Interviewer: The target is glutathione S-transferase from leotiomyceta: MPPQLTIHHLRVSQSERIVWLCEELGISYTLKCYDRSPLLAPPELASLTPMHTAPVMSLASSTTEKPLNITESGAIAEYILSVYGGDNSGLALAPTHPDFPHYLFWFHFANGTLTPALGRKMFMRLADPTLERPVHAWMEAAVTKALVAMDDRLAHTKAWLAGTDFTAADVMNVFGVTTMRTYSPVDLAPYPNILDWLKRVADREAYRLAMEKGDPDMDWKKGMSPEGPDVHEAWKEVERQSGVVEVPKDKS

The starting minibinder is: PSLDDLFRALDAAPSREDQLLIILRFNKRLHEEARRNSGGDDDDARRDERDWLVVVPLFFSQMPYQF

Structure prediction before any mutation:
Amino acid sequence: MPPQLTIHHLRVSQSERIVWLCEELGISYTLKCYDRSPLLAPPELASLTPMHTAPVMSLASSTTEKPLNITESGAIAEYILSVYGGDNSGLALAPTHPDFPHYLFWFHFANGTLTPALGRKMFMRLADPTLERPVHAWMEAAVTKALVAMDDRLAHTKAWLAGTDFTAADVMNVFGVTTMRTYSPVDLAPYPNILDWLKRVADREAYRLAMEKGDPDMDWKKGMSPEGPDVHEAWKEVERQSGVVEVPKDKS
Amino acid sequence: PSLDDLFRALDAAPSREDQLLIILRFNKRLHEEARRNSGGDDDDARRDERDWLVVVPLFFSQMPYQF
Repeated sequence: MPPQLTIHHLRVSQSERIVWLCEELGISYTLKCYDRSPLLAPPELASLTPMHTAPVMSLASSTTEKPLNITESGAIAEYILSVYGGDNSGLALAPTHPDFPHYLFWFHFANGTLTPALGRKMFMRLADPTLERPVHAWMEAAVTKALVAMDDRLAHTKAWLAGTDFTAADVMNVFGVTTMRTYSPVDLAPYPNILDWLKRVADREAYRLAMEKGDPDMDWKKGMSPEGPDVHEAWKEVERQSGVVEVPKDKS
Repeated sequence: PSLDDLFRALDAAPSREDQLLIILRFNKRLHEEARRNSGGDDDDARRDERDWLVVVPLFFSQMPYQF
């Protein structure tokens, strides 16, 4: 029998990916939600692993005294797909599928390219709050390159990232171009194929249910809009405390 | 506002959230001081650069990926 599955979800974070994956698969799982306090995870979540990160998956069986706690969202997704997804889930492509190389690339693009580019941009604003050093333009260029690659891919498939079928590659990448924008703002108006893809995602009942279960106080529809969601209040305060200087309004 | 003061404050902080704020305020003060000293002598520029070389790695080591 597979272990009991608990998903530890930090609200307004990449851990929505795993809640969504579980809903897409229609599997039984326990969802534990944690509020930020006010920006970082509370100790009861942070202490579950040495990394102090989210998501965390806990695996418990009747034969173990303590659950196994695993972090790393890509690893969690692969484990769930392999153990709970069954042979006919359709969300993980088999190695013999013609789109398998694209599935692998886009699955790993989320944690290898997209989210890190967005993260570096937002963190560099705190490290250099003047916003004047050339590094900010370099960080912005990396985000643009990632978004152009995604938009070009979706222009080609006119469906999903791996190809004609919705897969876990889509599940992994939506956070970066939606919820994460509350920390690392991005205007999606230049990317019509990403916007069309997000409309397809919004039509999935499992996505809407995952967002309601994990983040009932967040307007996920605003996250999918061209202009994006408002900046998270705790992040806005962190930027203010850092002295981040908004672009001056030139009245003269 | 020395690096020693920063490390003492970090050691005394009751939470990781407080440690984050301490680092951000110290970094803010460095940039405000650098702005006041723009066009200043080499000693001021070298001290600001030295402190920056410590603060940036410290900041990234204290910001776990929780996003």

Designer: All structures and binding effects here are predictions from modelled interfaces, not measurements.

Interviewer: What does M63R, in the binder's helix 3, do in the first round?

Designer: Predicted affinity decreases, so M63 stays. A flexible hydrophobic side chain becomes a charged one, but neither version can be placed reliably on the target, so contacts cannot explain the result.

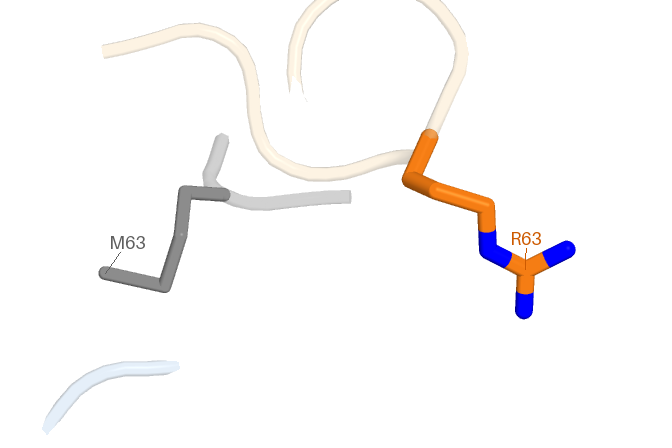
M63R is shown with the old binder overlaid on the new pose, the old side chain gray and the new orange; target residues, blue in close-ups, are too distant to appear. Only one of the repeated predictions is pictured each time, with dashes for its possible hydrogen bonds; the text goes by what most predictions agree on, which may be fewer bonds.

Interviewer: And F59L, in the same helix?

Designer: It is predicted to bind better and becomes the current lead. The binder's position was uncertain with phenylalanine, but now L59 rests against the target's L126 and A127. Leucine may fit this nonpolar patch more easily than a broad ring does.

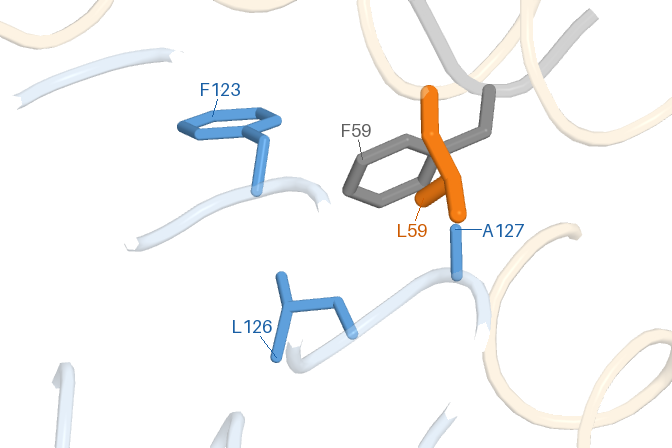
F59L is shown with target residues F123, L126 and A127.

Interviewer: What about L24F, in helix 2?

Designer: The predicted effect is negative, and the mutation is dropped. L24 lies against the target's L126 and V238, whereas with phenylalanine the binder has no dependable placement. The ring may be too bulky, though an uncertain structure cannot establish that.

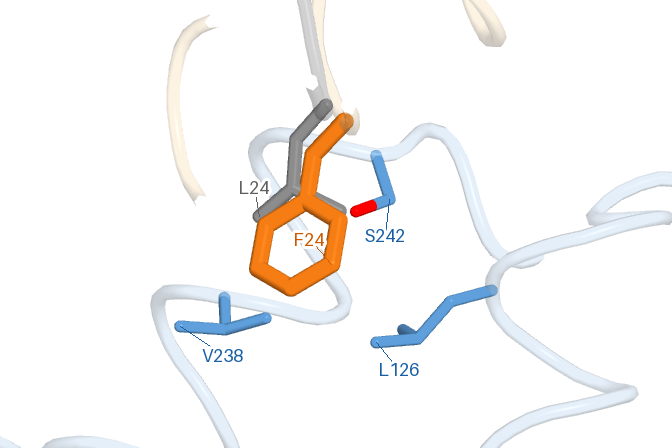
L24F is shown with target residues L126, V238 and S242.

Interviewer: How does L24V compare with the current lead?

Designer: Predicted affinity increases, so it is carried forward with F59L. Valine keeps the contact with target L126 and exchanges V238 for Q241 and S242. Elsewhere, binder L20 reaches target V238, binder R25 hydrogen-bonds to Q241, and binder K28 meets G243, while binder E17 leaves target L40. The smaller side chain plausibly lets helix 2 settle against this stretch of the target.

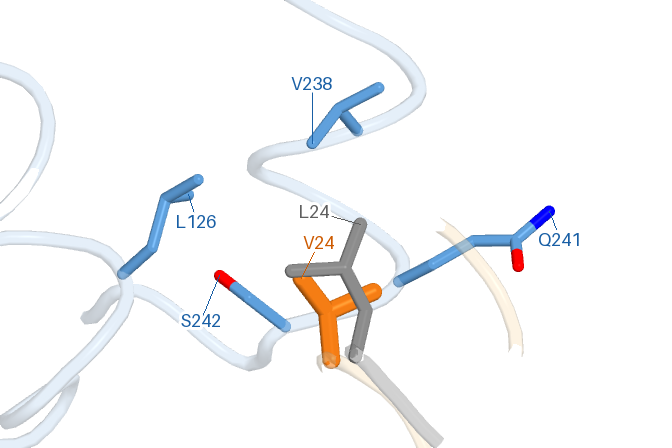
L24V is shown with target residues L126, V238, Q241 and S242.

Interviewer: What happens with D48F, in helix 3?

Designer: It is computed to be favorable and joins the current lead. The aspartate had no consistent contact with the target, and the phenylalanine only grazes the target's R133. That explains little. Removing a negative charge or helping the binder's own helix might contribute, but both are guesses.

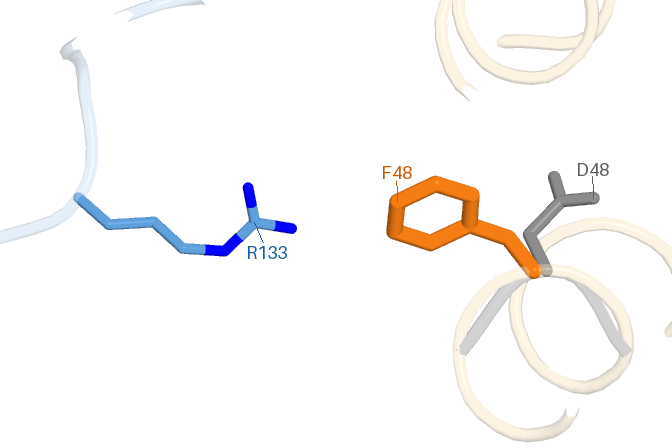
D48F is shown with target residue R133.

Interviewer: And H31K, in helix 2?

Designer: Predicted affinity is much lower, so H31 stays. Histidine sits against P129 in a target loop. Lysine gives that up for salt bridges to the target's D128 and E132 and a hydrogen bond to T130. Those look attractive, but exposed polar interactions compete with water and restrain a flexible side chain, so they may not repay the lost ring contact.

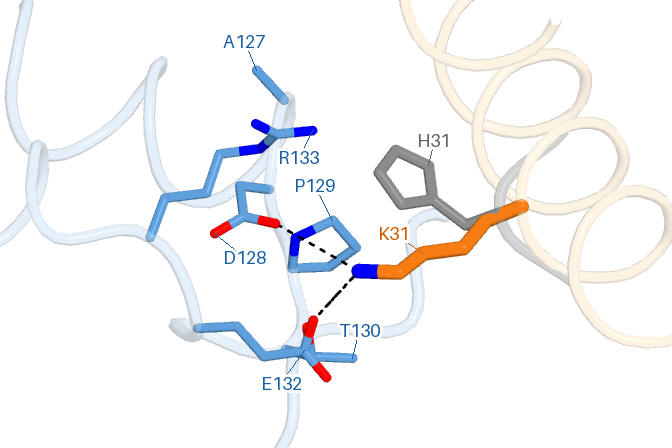
H31K is shown with target residues including D128, P129, T130 and E132.

Interviewer: What does K28H do, a turn away?

Designer: Predicted affinity is about the same, and K28 remains. Both side chains touch the target's S242 and G243. Histidine adds a hydrogen bond to the backbone of target Q241, while binder Y65 loses contact with target M51. The added bond brings no evident net benefit.

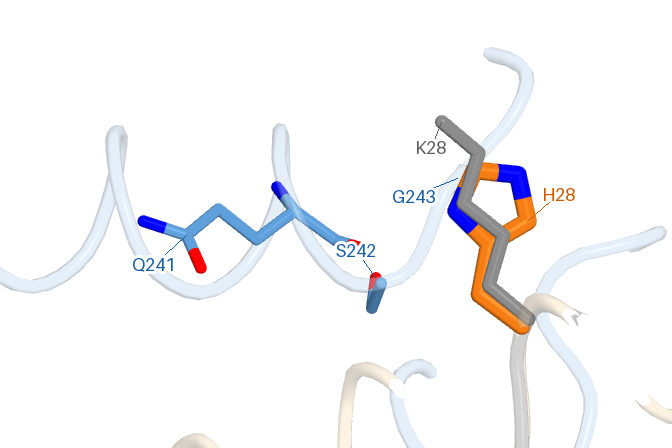
K28H is shown with target residues Q241, S242 and G243.

Interviewer: How about R16L, near the start of helix 2?

Designer: The predicted effect is neutral, so it is not adopted. Leucine leans on the target's H52 as arginine did, and binder Y65 again parts from target M51. The positive charge seems dispensable here.

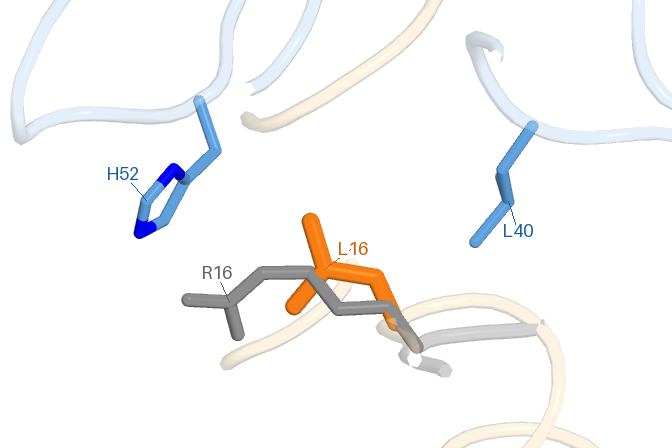
R16L is shown with target residues L40 and H52.

Interviewer: What comes of L59Y, in helix 3?

Designer: It is predicted to bind far worse, and L59 is kept. Tyrosine still touches the target's L126 and A127 and adds a hydrogen bond to the L126 backbone. Its neighbors shift, though: binder F60 loses target M124, binder M63 trades target G119 for W235, and binder Y65 loses target M51. Since phenylalanine also trails leucine here, an aromatic ring may disturb how helix 3 lies on the target.

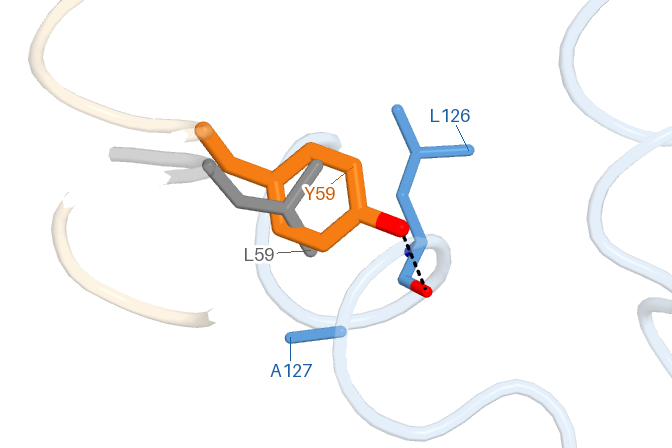
L59Y is shown with target residues L126 and A127.

Interviewer: And Q66M, at the end of that helix?

Designer: Predicted affinity is higher, making this the current lead. Glutamine touched the target's L40. Methionine instead nestles among the target's L39, M122, F123, Y183 and W235, while its backbone keeps the hydrogen bond to R36. A flexible nonpolar chain probably suits that hydrophobic, aromatic pocket better than an amide does. Meanwhile, binder R16 gains target L40, binder F67 exchanges target F123 for G119, and binder Y65 loses target M51.

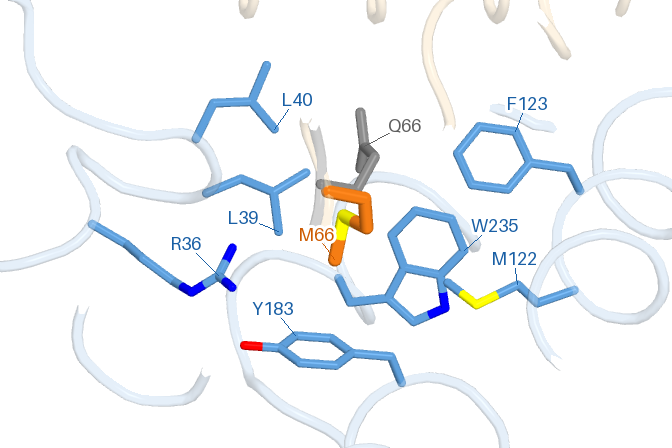
Q66M is shown with target residues R36, L39, L40, M122, F123, Y183 and W235.

Interviewer: With that in place, what does V24F do?

Designer: Predicted affinity decreases sharply, so valine stays. In the current lead, V24 lies against the target's Q241 and S242. Phenylalanine contacts L126 and V238 instead, and binder L20 picks up target L40. Leucine had those same partners and also ranked below valine, which suggests that bulk here holds helix 2 in a less favorable position.

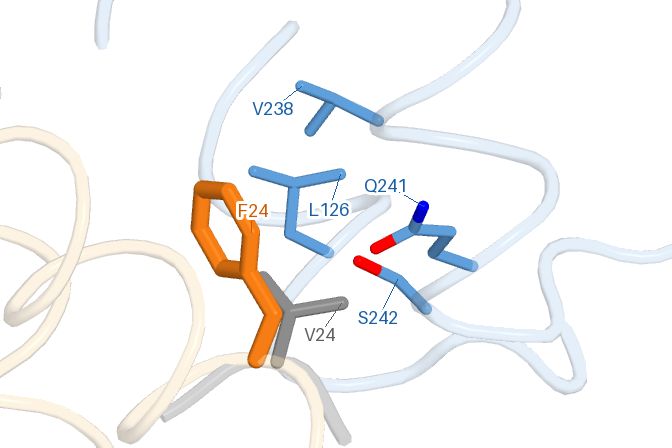
V24F is shown with target residues L126, V238, Q241 and S242.

Interviewer: How does R16L fare in this background?

Designer: Predicted affinity is essentially unchanged, and R16 stays. Arginine now touches the target's L40 and hydrogen-bonds to H52. Leucine simply rests against H52, and binder E17 loses its contact with L40. Those interactions apparently contribute little overall.

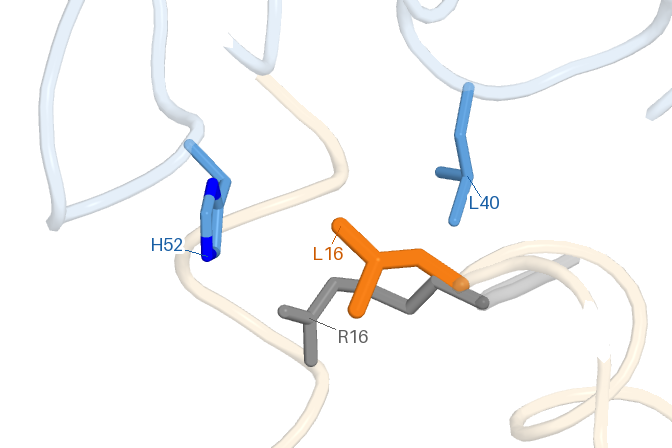
R16L is shown beside target residues L40 and H52.

Interviewer: And R16H?

Designer: It is predicted to bind about as well, so the current lead stands. Histidine keeps a hydrogen bond to the target's H52 and lies against it, but no longer reaches L40. With arginine, leucine and histidine all comparable, this position looks tolerant.

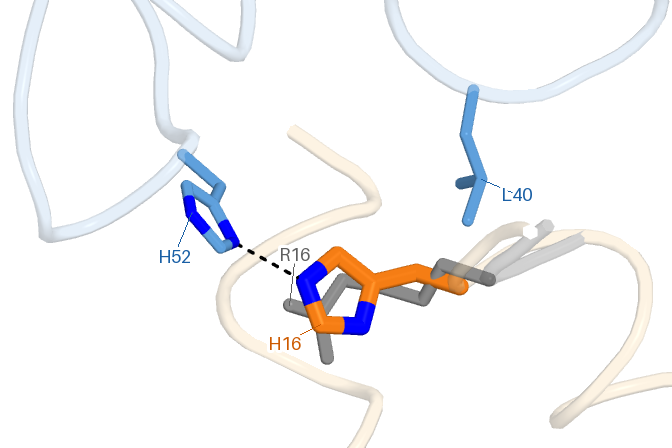
R16H is shown with target residues L40 and H52.

Interviewer: What about F67I, at the binder's C-terminus, just past helix 3?

Designer: It is computed to be neutral and is not kept. Isoleucine retains the backbone-to-backbone hydrogen bond with the target's Q14 and the contacts with M122, F175 and M180, while giving up G119 and Y183. A smaller hydrophobic group seems sufficient for this nonpolar cluster.

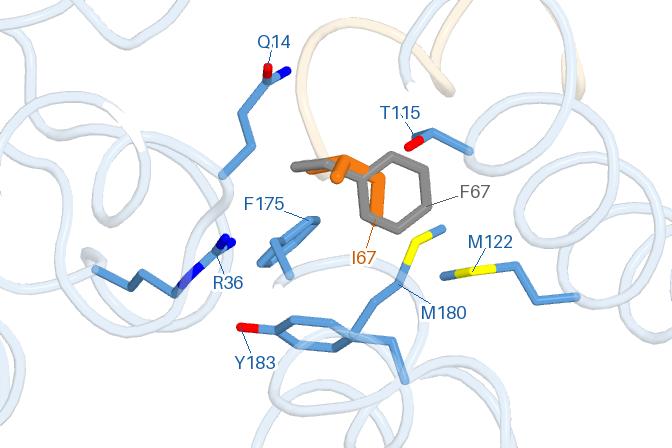
F67I is shown with target residues including Q14, M122, F175, M180 and Y183.

Interviewer: What is the effect of L21F, in helix 2?

Designer: Predicted affinity holds level, and L21 remains. Leucine touches the target's V238, and the ring extends to E237 and Q241 as well, while binder M66 loses target M122. The added partners are polar, so they may offer a phenyl ring little reward.

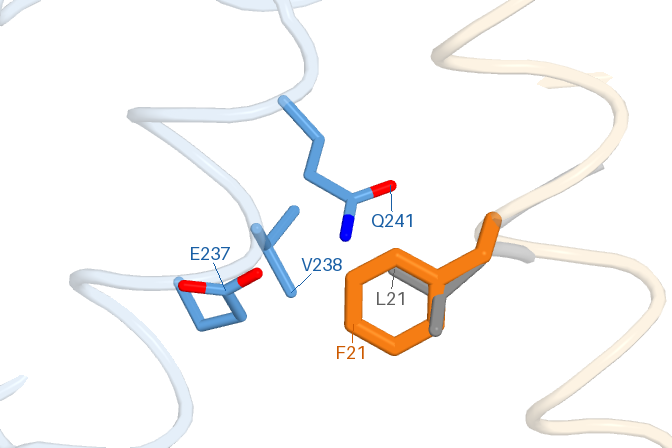
L21F is shown with target residues E237, V238 and Q241.

Interviewer: And E17F, one turn earlier?

Designer: There is no clear change in predicted affinity, so E17 stays. Glutamate lies along the target's P38, L39 and L40 and hydrogen-bonds to the backbone of L39 and L40. Phenylalanine covers the same loop and reaches V238, but cannot make those bonds. Added nonpolar contact may roughly offset their loss.

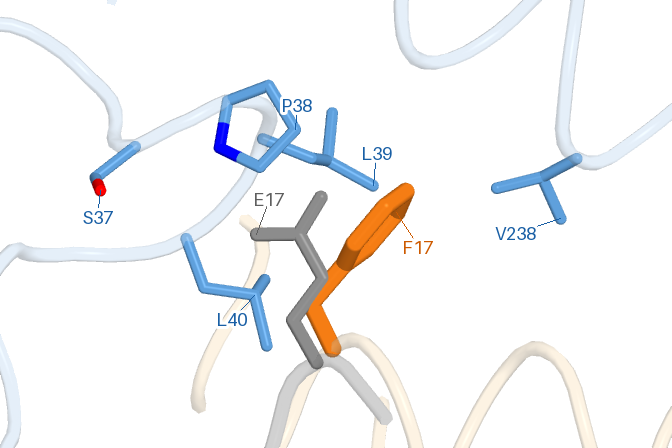
E17F is shown with target residues S37, P38, L39, L40 and V238.

Interviewer: How does F67Y turn out?

Designer: The predicted effect is negligible, and F67 is retained. Tyrosine preserves the backbone bond to the target's Q14 and the contacts with F175 and M180, but swaps G119, M122 and Y183 for T115. Binder L59 also gains target F123. Phenylalanine, isoleucine and tyrosine all engage Q14, F175 and M180, which may be why they rank alike.

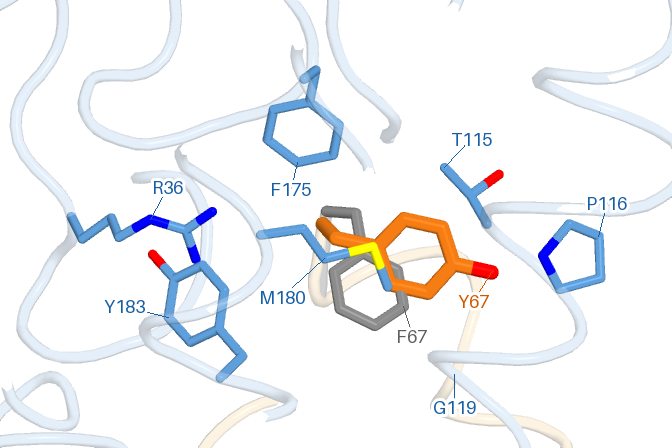
F67Y is shown with target residues including T115, G119, F175, M180 and Y183.

Interviewer: What does N27I do, in helix 2?

Designer: Predicted affinity stays about where it was, and N27 is kept. Asparagine hydrogen-bonds to the backbone of the target's L126 and A127, whereas isoleucine just sits against A127. Binder V56 and L59 gain target A127 and F123, respectively, and binder K28 loses target G243. Nonpolar contact again seems to compensate for lost hydrogen bonds.

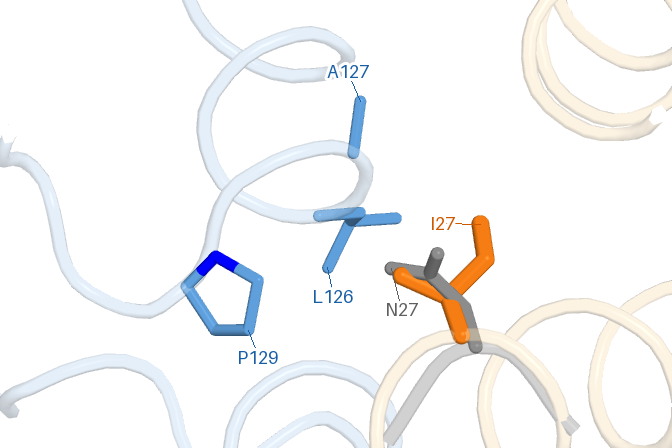
N27I is shown with target residues L126, A127 and P129.

Interviewer: Which design ranks best overall?

Designer: The one carrying L24V+D48F+F59L+Q66M. It is predicted to bind far better than the start, and its interface is modelled with confidence.

Its sequence is: PSLDDLFRALDAAPSREDQLLIIVRFNKRLHEEARRNSGGDDDDARRFERDWLVVVPLLFSQMPYMF

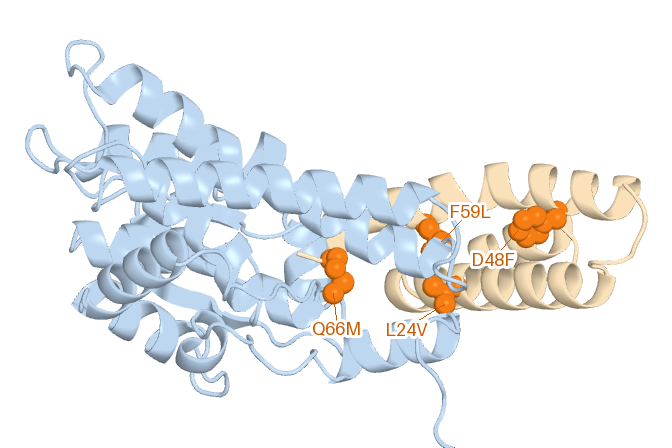
The whole final complex is shown with the target pale blue, the binder pale orange and the side chains of L24V+D48F+F59L+Q66M as orange spheres.

Interviewer: So what does this target want from a binder?

Designer: The predictions favor a hydrophobic face on helix 3, with the binder's W52, L59, F60 and M63 lying along the target helix from G119 to A127. Leucine is preferred at binder position 59, and methionine at 66, where it enters the pocket formed by the target's L39, M122, F123, Y183 and W235. Position 67 accepts phenylalanine, isoleucine or tyrosine against target F175 and M180, with its backbone bonded to Q14. Phenylalanine is favored over aspartate at 48, for reasons the contacts leave unclear.

On helix 2, they favor a compact valine at 24, facing target Q241 and S242, and histidine over lysine at 31, against target P129. Binder positions 16, 17, 21, 27 and 28 also touch the target but tolerate the replacements tried.

The predictions argue against aromatic bulk at 24 and 59, lysine at 31 and, with less structural support, arginine at 63. At this site, they appear to reward a well-fitted nonpolar side chain more than an extra hydrogen bond or salt bridge.